The target is S-adenosylmethionine decarboxylase from Planctomycetota.

Target sequence: MPNFHQHLIFNGVVSNVPASAEDCRRWLDALVPKIHMETLVPARAVYCDDPGNEGVTGVVVISTSHAAFHYWEPKSENPNRLSFCLYSCAPFDPQVVIDHIDEFWSIQDCRWKLFDRGWDVLDVTPQLELATAM

Starting minibinder sequence: GDDPEDEDDEAFLFALALRRVLSDLYEILLAMLEQGEEVPPELAANFVMFAKVLLQEIKENDFPDFDEEEIEEYREFFEEKGLEEYLQ

Computed backbone of the complex, before any changes:
């Protein structure tokens, strides 16, 4: 029986500057029920003061996998960038995830991929953004 | 008993979770290269950023179960595979 493994990988430029790492933590926790999953280890988000990469990094461990992000704050070398990934052994709707990001972060531009990691690693990203270039 | 719960445990769990994130991203990278597929820029960029954050956490907390050289080996991997543009 094949295992079901989805991995979403996202990079974007966002316009909302979060008020705190705690706001980001709550945002990340709030994703878990939207994808019909259950938190195993509550989300943790910390301020990263590494020169050039200043911002917030967060991670949540869920019943079937994990999600993680790093946000670069305006004073960093990559202002207002967001990197996000979500791995799950259960199916999730990538549109729900992208919408959840947009609701909090206000996406200005992004690139993302969806991989099926079952028996092989396959790029299963809908190619609609390329095909509908409108 | 004298080490309850506290911040050290949370920082350690955070680093462990990041290492798992990196391991899963690395598996995709490796599989794509083995399959002859072009590595997506967003995958490479995510991997590098989480590796940098993990390396910083290891240095700041001096975790005994983590090896900074393991993270540095990822840099060498990127150079060997022609992905060095993402190391910045």
């Amino acid at each position: 029986m094949p295992n079901f493994h989805q991995h979403l990988i996202f990079n974007g430029v966002v316009s909302n500057v979060p008020a705190s790492a705690e706001d980001c933590r709550r945002w990340l926790d709030a994703l878990v029920p939207k994808i019909h999953m259950e938190t195993l280890v509550p989300a943790r988000a910390v301020y990263c003061d590494d020169p050039g990469n200043e911002g917030v990094t967060g991670v949540v461990v869920i019943s079937t996998s994990h999600a993680a992000f790093h946000y670069w704050e305006p004073k960093s070398e990559n202002p207002n960038r967001l990197s996000f990934c979500l791995y799950s052994c259960a199916p999730f709707d990538p549109q729900v995830v992208i919408d959840h990001i947009d609701e909090f972060w206000s996406i200005q531009d992004c690139r993302w991929k969806l991989f099926d990691r079952g028996w092989d690693v396959l790029d299963v990203t809908p190619q609609l953004e390329l095909a509908t270039a409108m | 008993g004298d080490d309850p719960e506290d911040e050290d445990d949370e920082a350690f769990l955070f680093a462990l979770a990041l290492r798992r994130v990196l391991s899963d991203l690395y598996e995709i990278l490796l599989a794509m290269l083995e399959q002859g597929e072009e590595v997506p820029p967003e995958l490479a960029a995510n991997f590098v950023m989480f590796a940098k954050v993990l390396l910083q956490e290891i240095k700041e907390n001096d975790f005994p179960d983590f090896d900074e050289e393991e993270i540095e080996e990822y840099r060498e991997f990127f150079e060997e595979k022609g992905l060095e543009e993402y190391l910045q």

All structures and binding effects here are computed rather than measured, and they may be mistaken.

Round 1 tests N46H in the binder's second helix, and its predicted effect is to reduce binding sharply. N46 hydrogen bonds to target N11, S83 and the backbone of F84, whereas H46 only rests against S83. The rigid ring probably gives up the amide's hydrogen bonds without enough packing in return. The starting sequence remains the working design.

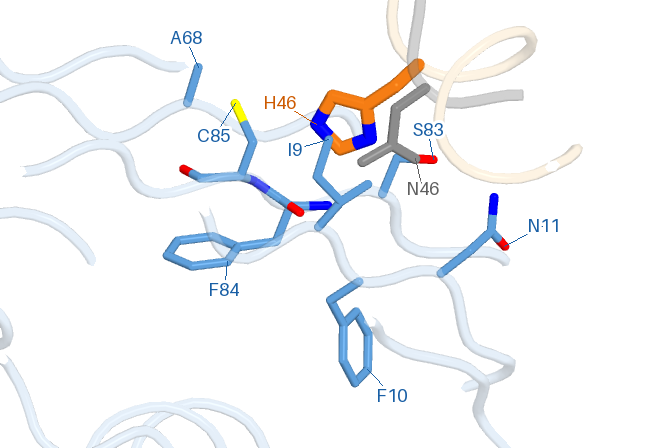
N46H near target N11, S83 and F84, with the old side chain in gray, the new one in orange and target residues in blue. Here and below, any dashes link polar atoms that lie close in one sampled model; the discussion ignores those that don't recur across predictions.

For N46Q in round 2, the takeaway is that predicted binding improves. Q46 loses the hydrogen bond to target N11, but keeps those to S83 and the F84 backbone and adds packing against S83 and C85. The extra methylene may let the amide fill this site more closely, even though a few binder contacts elsewhere lapse. N46Q enters the working design.

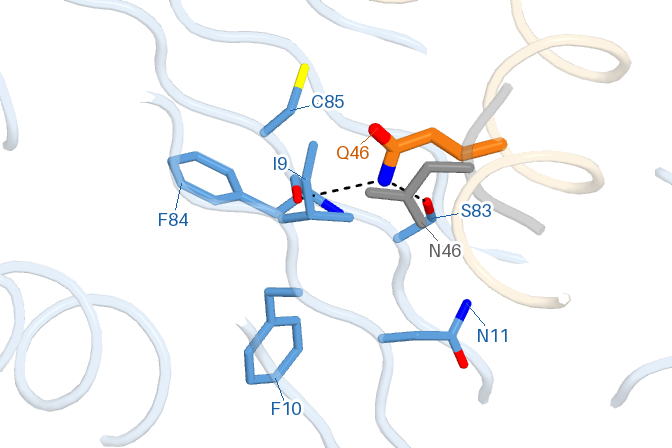
N46Q near target N11, S83, F84 and C85.

With Q35R in round 3, the binder is expected to hold the target about as firmly as the working design does. Q35, in the first helix, hydrogen bonds to the backbone of target V121, while R35 merely grazes V121 and L122. That bond seems to contribute little, and Q35 stays.

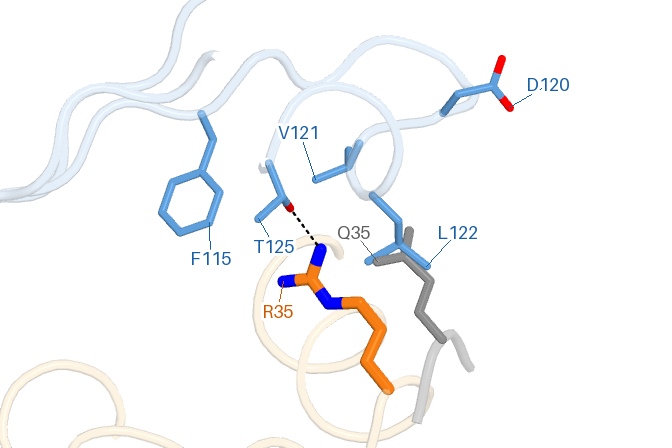
Q35R near target V121 and L122.

In a word, the prediction for Q56K in round 4 is better. This second-helix position faces D49 in a target loop, and the glutamine's hydrogen bond to it becomes a salt bridge. A positive charge plausibly suits this acidic stretch, which also includes target D50. Q56K joins N46Q in the working design.

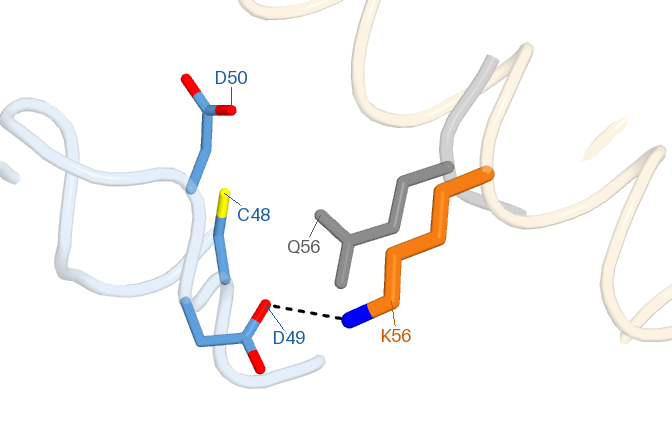
Q56K near target D49 and D50.

Adding A31Q in round 5 should make binding weaker. A31, in the first helix, has no lasting target contact in the working design. Q31 packs against target V121, as binder Q35 now also does, but binder I28 loses contact with target I9. The gain at the loop may come at the cost of packing on the strand, and the mutation is dropped.

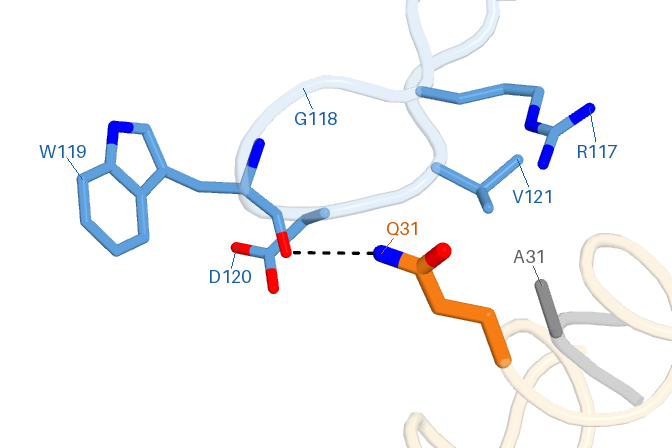
A31Q near target R117 and V121.

Round 6 compares F50Q with the working design, and the computed outcome is negative for binding. F50, in the second helix, lies against target strand residues T57, A68 and F69. Q50 instead hydrogen bonds to T57 and the backbones of G58 and F69, and the binder's K56 bridge to target D49 is lost. New polar contacts apparently do not make up for the aromatic ring, so F50 stays.

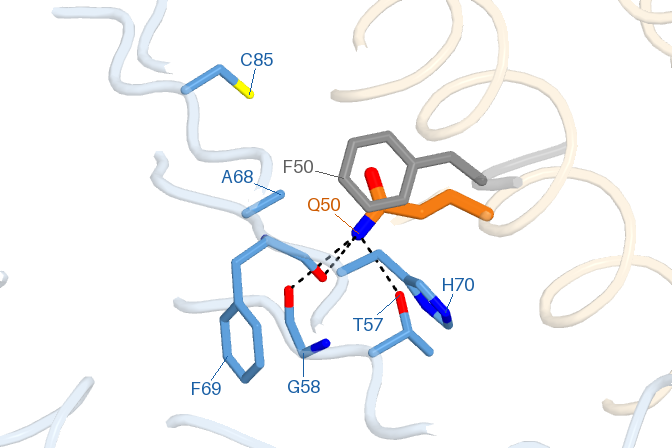
F50Q near target T57, G58, A68 and F69.

What R20H does to predicted binding in round 7 is essentially nothing. R20, in the first helix, packs against target H66, which H20 only brushes. The contact appears to matter little, and the working design is unchanged.

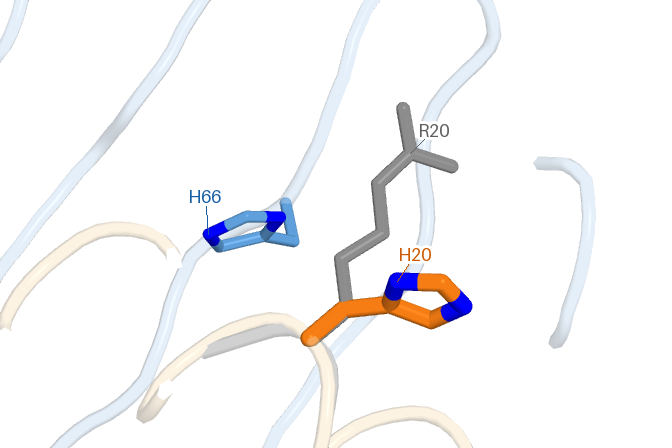
R20H near target H66.

The takeaway for E10F in round 8 is that modelled binding deteriorates. E10, in the first helix, forms a salt bridge with target R44. F10 packs against the arginine but cannot balance its charge, and binder I28 also loses target F115. The charge pair is probably worth more than the ring contact, and E10 is kept.

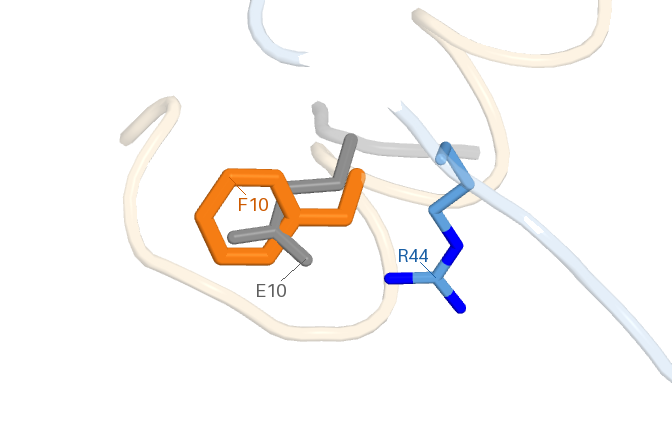
E10F near target R44.

With L43Q and K52L together in round 9, the binder is predicted to hold the target less firmly. Both lie in the second helix. Position 43 leaves target I9 for R111, and position 52 loses its salt bridge to target D50 with no stable replacement. The binder also shifts on the target, bringing its E37 near both target K113 and the like-charged D123. Either mutation could be responsible, and neither is kept.

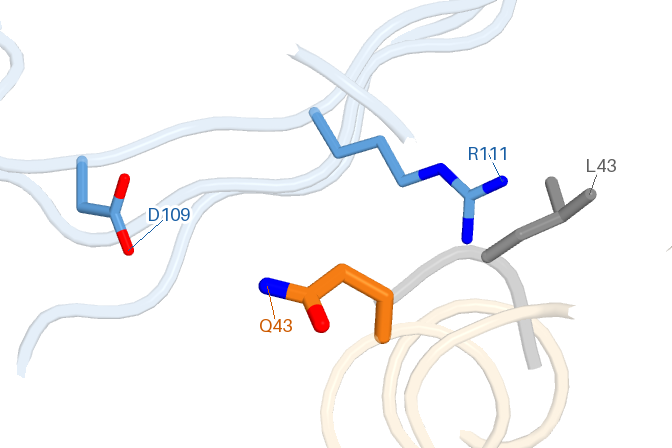
L43Q near target D109 and R111, with the old binder overlaid on the new pose.

For K56F in round 10, the short verdict on predicted binding is much worse. F56 packs against target D49 and D50, but the salt bridge to D49 is gone. A nonpolar ring is likely a poor neighbor for carboxylates. The results at this position now favor a positive charge over both a neutral amide and an aromatic ring, and K56 stays.

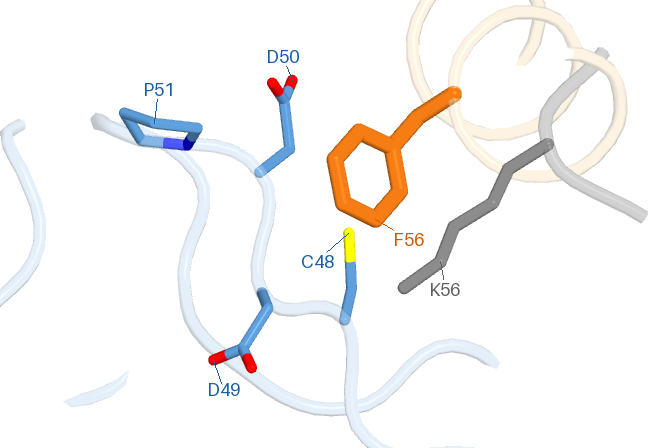
K56F near target D49 and D50.

Introducing D24F in round 11 is expected to make binding weaker. D24, in the first helix, hydrogen bonds to target H66 and packs against Y87. F24 touches H66, Y87 and R117 but cannot make that bond, although binder R20 gains one to H66. A small acidic side chain seems a better match for this polar, partly basic site, and D24 is retained.

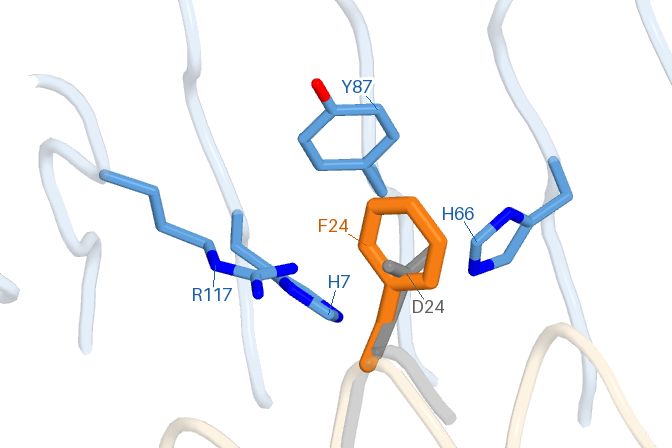
D24F near target H66, Y87 and R117.

Set against the working design, L43R in round 12 is computed to be strongly negative for binding. R43 keeps the leucine's contact with target I9 and also reaches K113. Contacts alone do not explain so large a loss, but placing a positive charge between an isoleucine and a lysine may be costly. L43 stays.

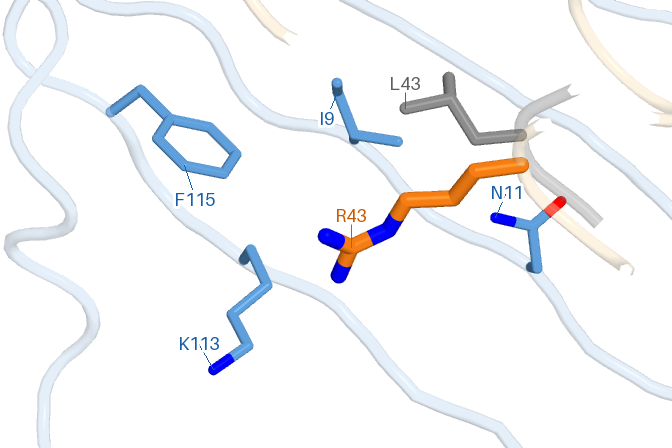
L43R near target I9 and K113.

The predicted effect of I28Y in round 13 is to reduce binding. I28, in the first helix, packs against target I9, F115 and R117. Y28 keeps F115 and R117 but loses I9, and several other contacts rearrange. A compact, branched side chain probably fits here better than a long, flat one, so the mutation is discarded.

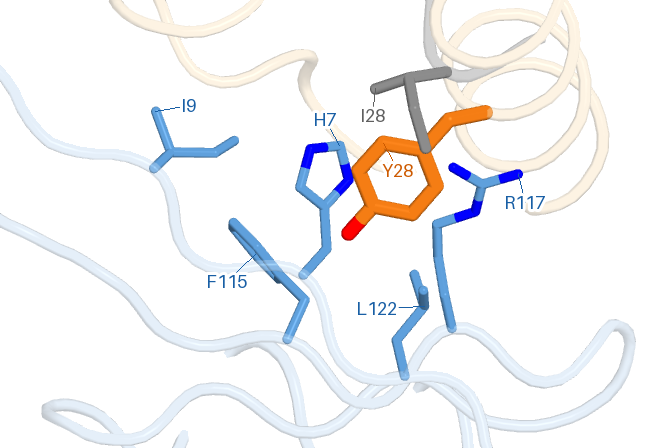
I28Y near target I9, F115 and R117.

For L18F in round 14, the takeaway is that predicted binding deteriorates sharply. L18, in the first helix, rests on target V59. F18 spreads over T57, G58 and A68 as well, while binder I28 loses target I9. Despite its wider contact, the ring may be too bulky for the helix to sit properly on the strands. L18 is kept.

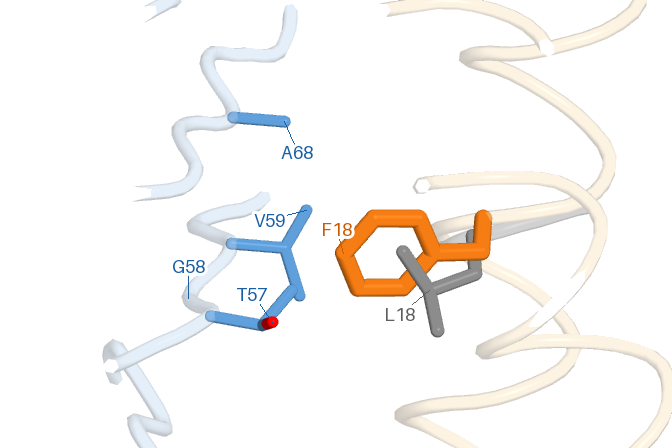
L18F near target T57, G58, V59 and A68.

With D24Y and M49T in round 15, the modelled binder holds the target less firmly. Y24 packs against target H66, Y87 and R117 and makes a backbone hydrogen bond to R117, but loses the aspartate's bond to H66. In the second helix, the shorter T49 keeps target H70 and W72 but no longer reaches N53. The result resembles that of D24F, though the two mutations cannot be separated, and both are dropped.

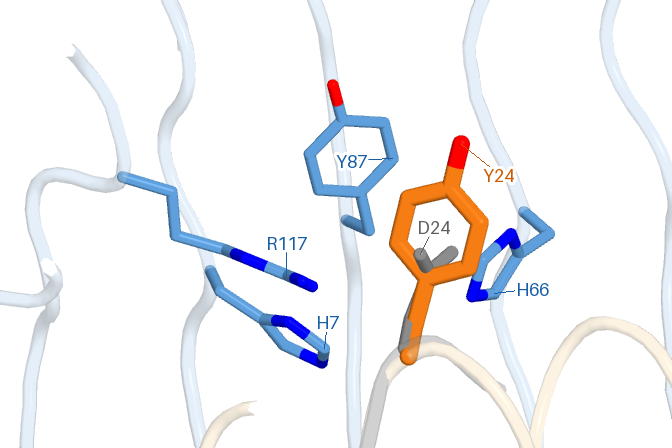
D24Y near target H66, Y87 and R117.

In a word, the prediction for V21S with F50M in round 16 is worse. In the first helix, S21 gains a hydrogen bond to target H66 but loses the valine's packing on A68. M50 keeps only A68 of the ring's partners, and the binder's K56 bridge to target D49 again disappears. Reduced nonpolar coverage is a plausible cause, but neither mutation can be singled out. Neither is kept.

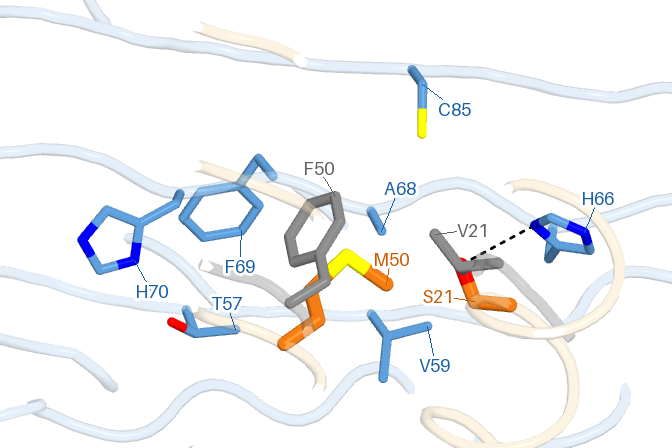
V21S and F50M near target T57, H66, A68 and F69.

Adding E27D and Q46F in round 17 should leave binding little different. D27, in the first helix, keeps the packing on target R117 and adds a salt bridge. F46 extends from target S83 across F69, H70, F84 and C85, while binder I28 and L43 both lose target I9. Gains and losses may cancel, so position 46 can perhaps take a ring that packs broadly. The working design is unchanged.

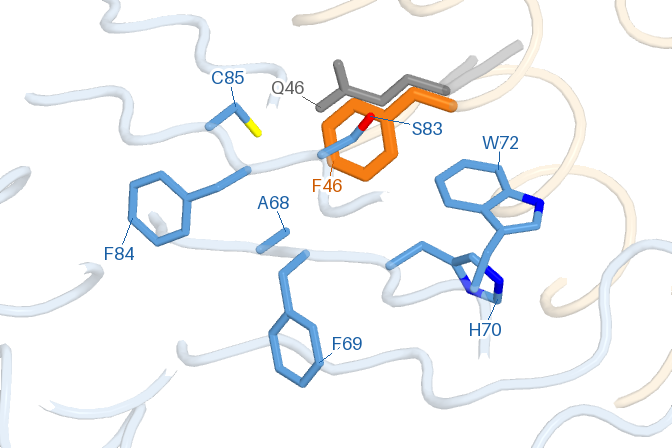
Q46F near target F69, H70, S83, F84 and C85.

For E27G with V53D in round 18, the computed outcome is strongly negative for binding. In the working design, E27 packs against target R117, and V53, in the second helix, against target T57. The variant has no reliable predicted placement, so its contacts cannot be read. Glycine may destabilize the first helix, or aspartate may bury a charge against the strand. Both are discarded.

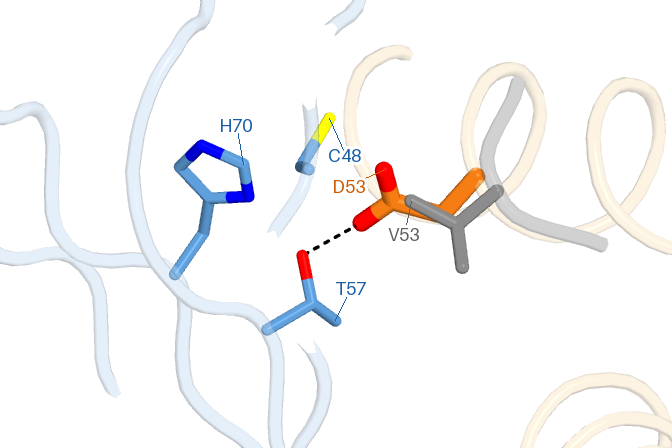
V53D near target C48, T57 and H70.

What E42D and A45Q together do to predicted binding in round 19 is improve it. Both lie in the second helix. D42 keeps the packing on target N11 and gains a salt bridge to R111 and a backbone hydrogen bond to R81. A45 has no lasting contact, whereas Q45 packs against and hydrogen bonds to target R81. Binder Q46 also regains its bond to the target F84 backbone. An acid and an amide plausibly complement these arginines, though their separate contributions are unknown. Both enter the working design.

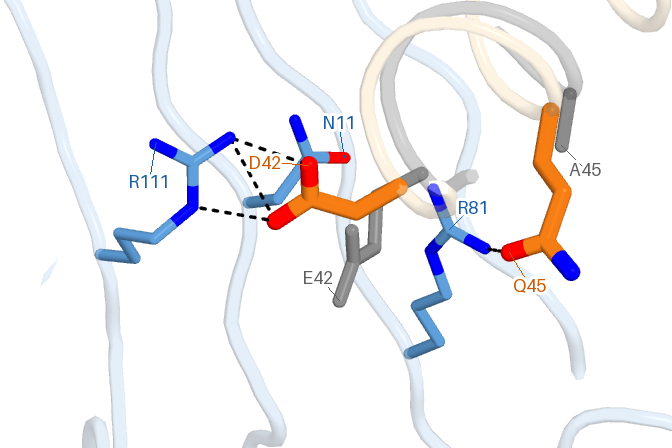
E42D and A45Q near target N11, R81 and R111.

The best design carries E42D, A45Q, N46Q and Q56K. It is predicted to bind far better than the starting design, with a confidently modelled interface.

Final sequence: GDDPEDEDDEAFLFALALRRVLSDLYEILLAMLEQGEEVPPDLAQQFVMFAKVLLKEIKENDFPDFDEEEIEEYREFFEEKGLEEYLQ

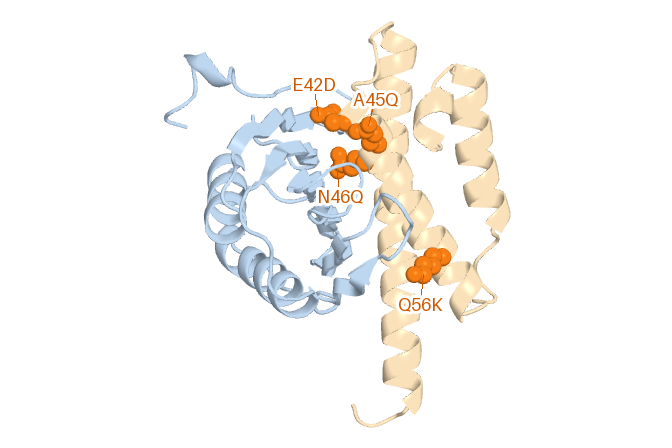
The final complex, with the target in pale blue, the binder in pale orange and side chains that differ from the start as orange spheres.

The predictions favor two helices that lay well-fitted nonpolar side chains across the target's strands. Binder L18 suits target V59, I28 and L43 suit the patch around target I9, and the ring of F50 suits target T57, A68 and F69. Binder V21, M49 and V53 add to this surface, although they are changed only in pairs, and F14 and L25 pack there untested.

Around that core, the predictions favor matched polar groups: acids at binder positions 10 and 24 for target R44 and H66, lysine at 56 for target D49, and glutamine at 46 for target S83 and F84. Binder D42 and Q45 are favored as a pair, facing target R111 and R81. Binder positions 20 and 35 appear more tolerant.

The predictions disfavor aromatic rings in place of the charges at binder positions 10, 24 and 56 or the aliphatic residues at 18 and 28. They also disfavor histidine at 46, arginine at 43, and glutamine at 31 or 50. On this target, touching more residues does not by itself improve predicted binding; size and charge appear to need matching to each site.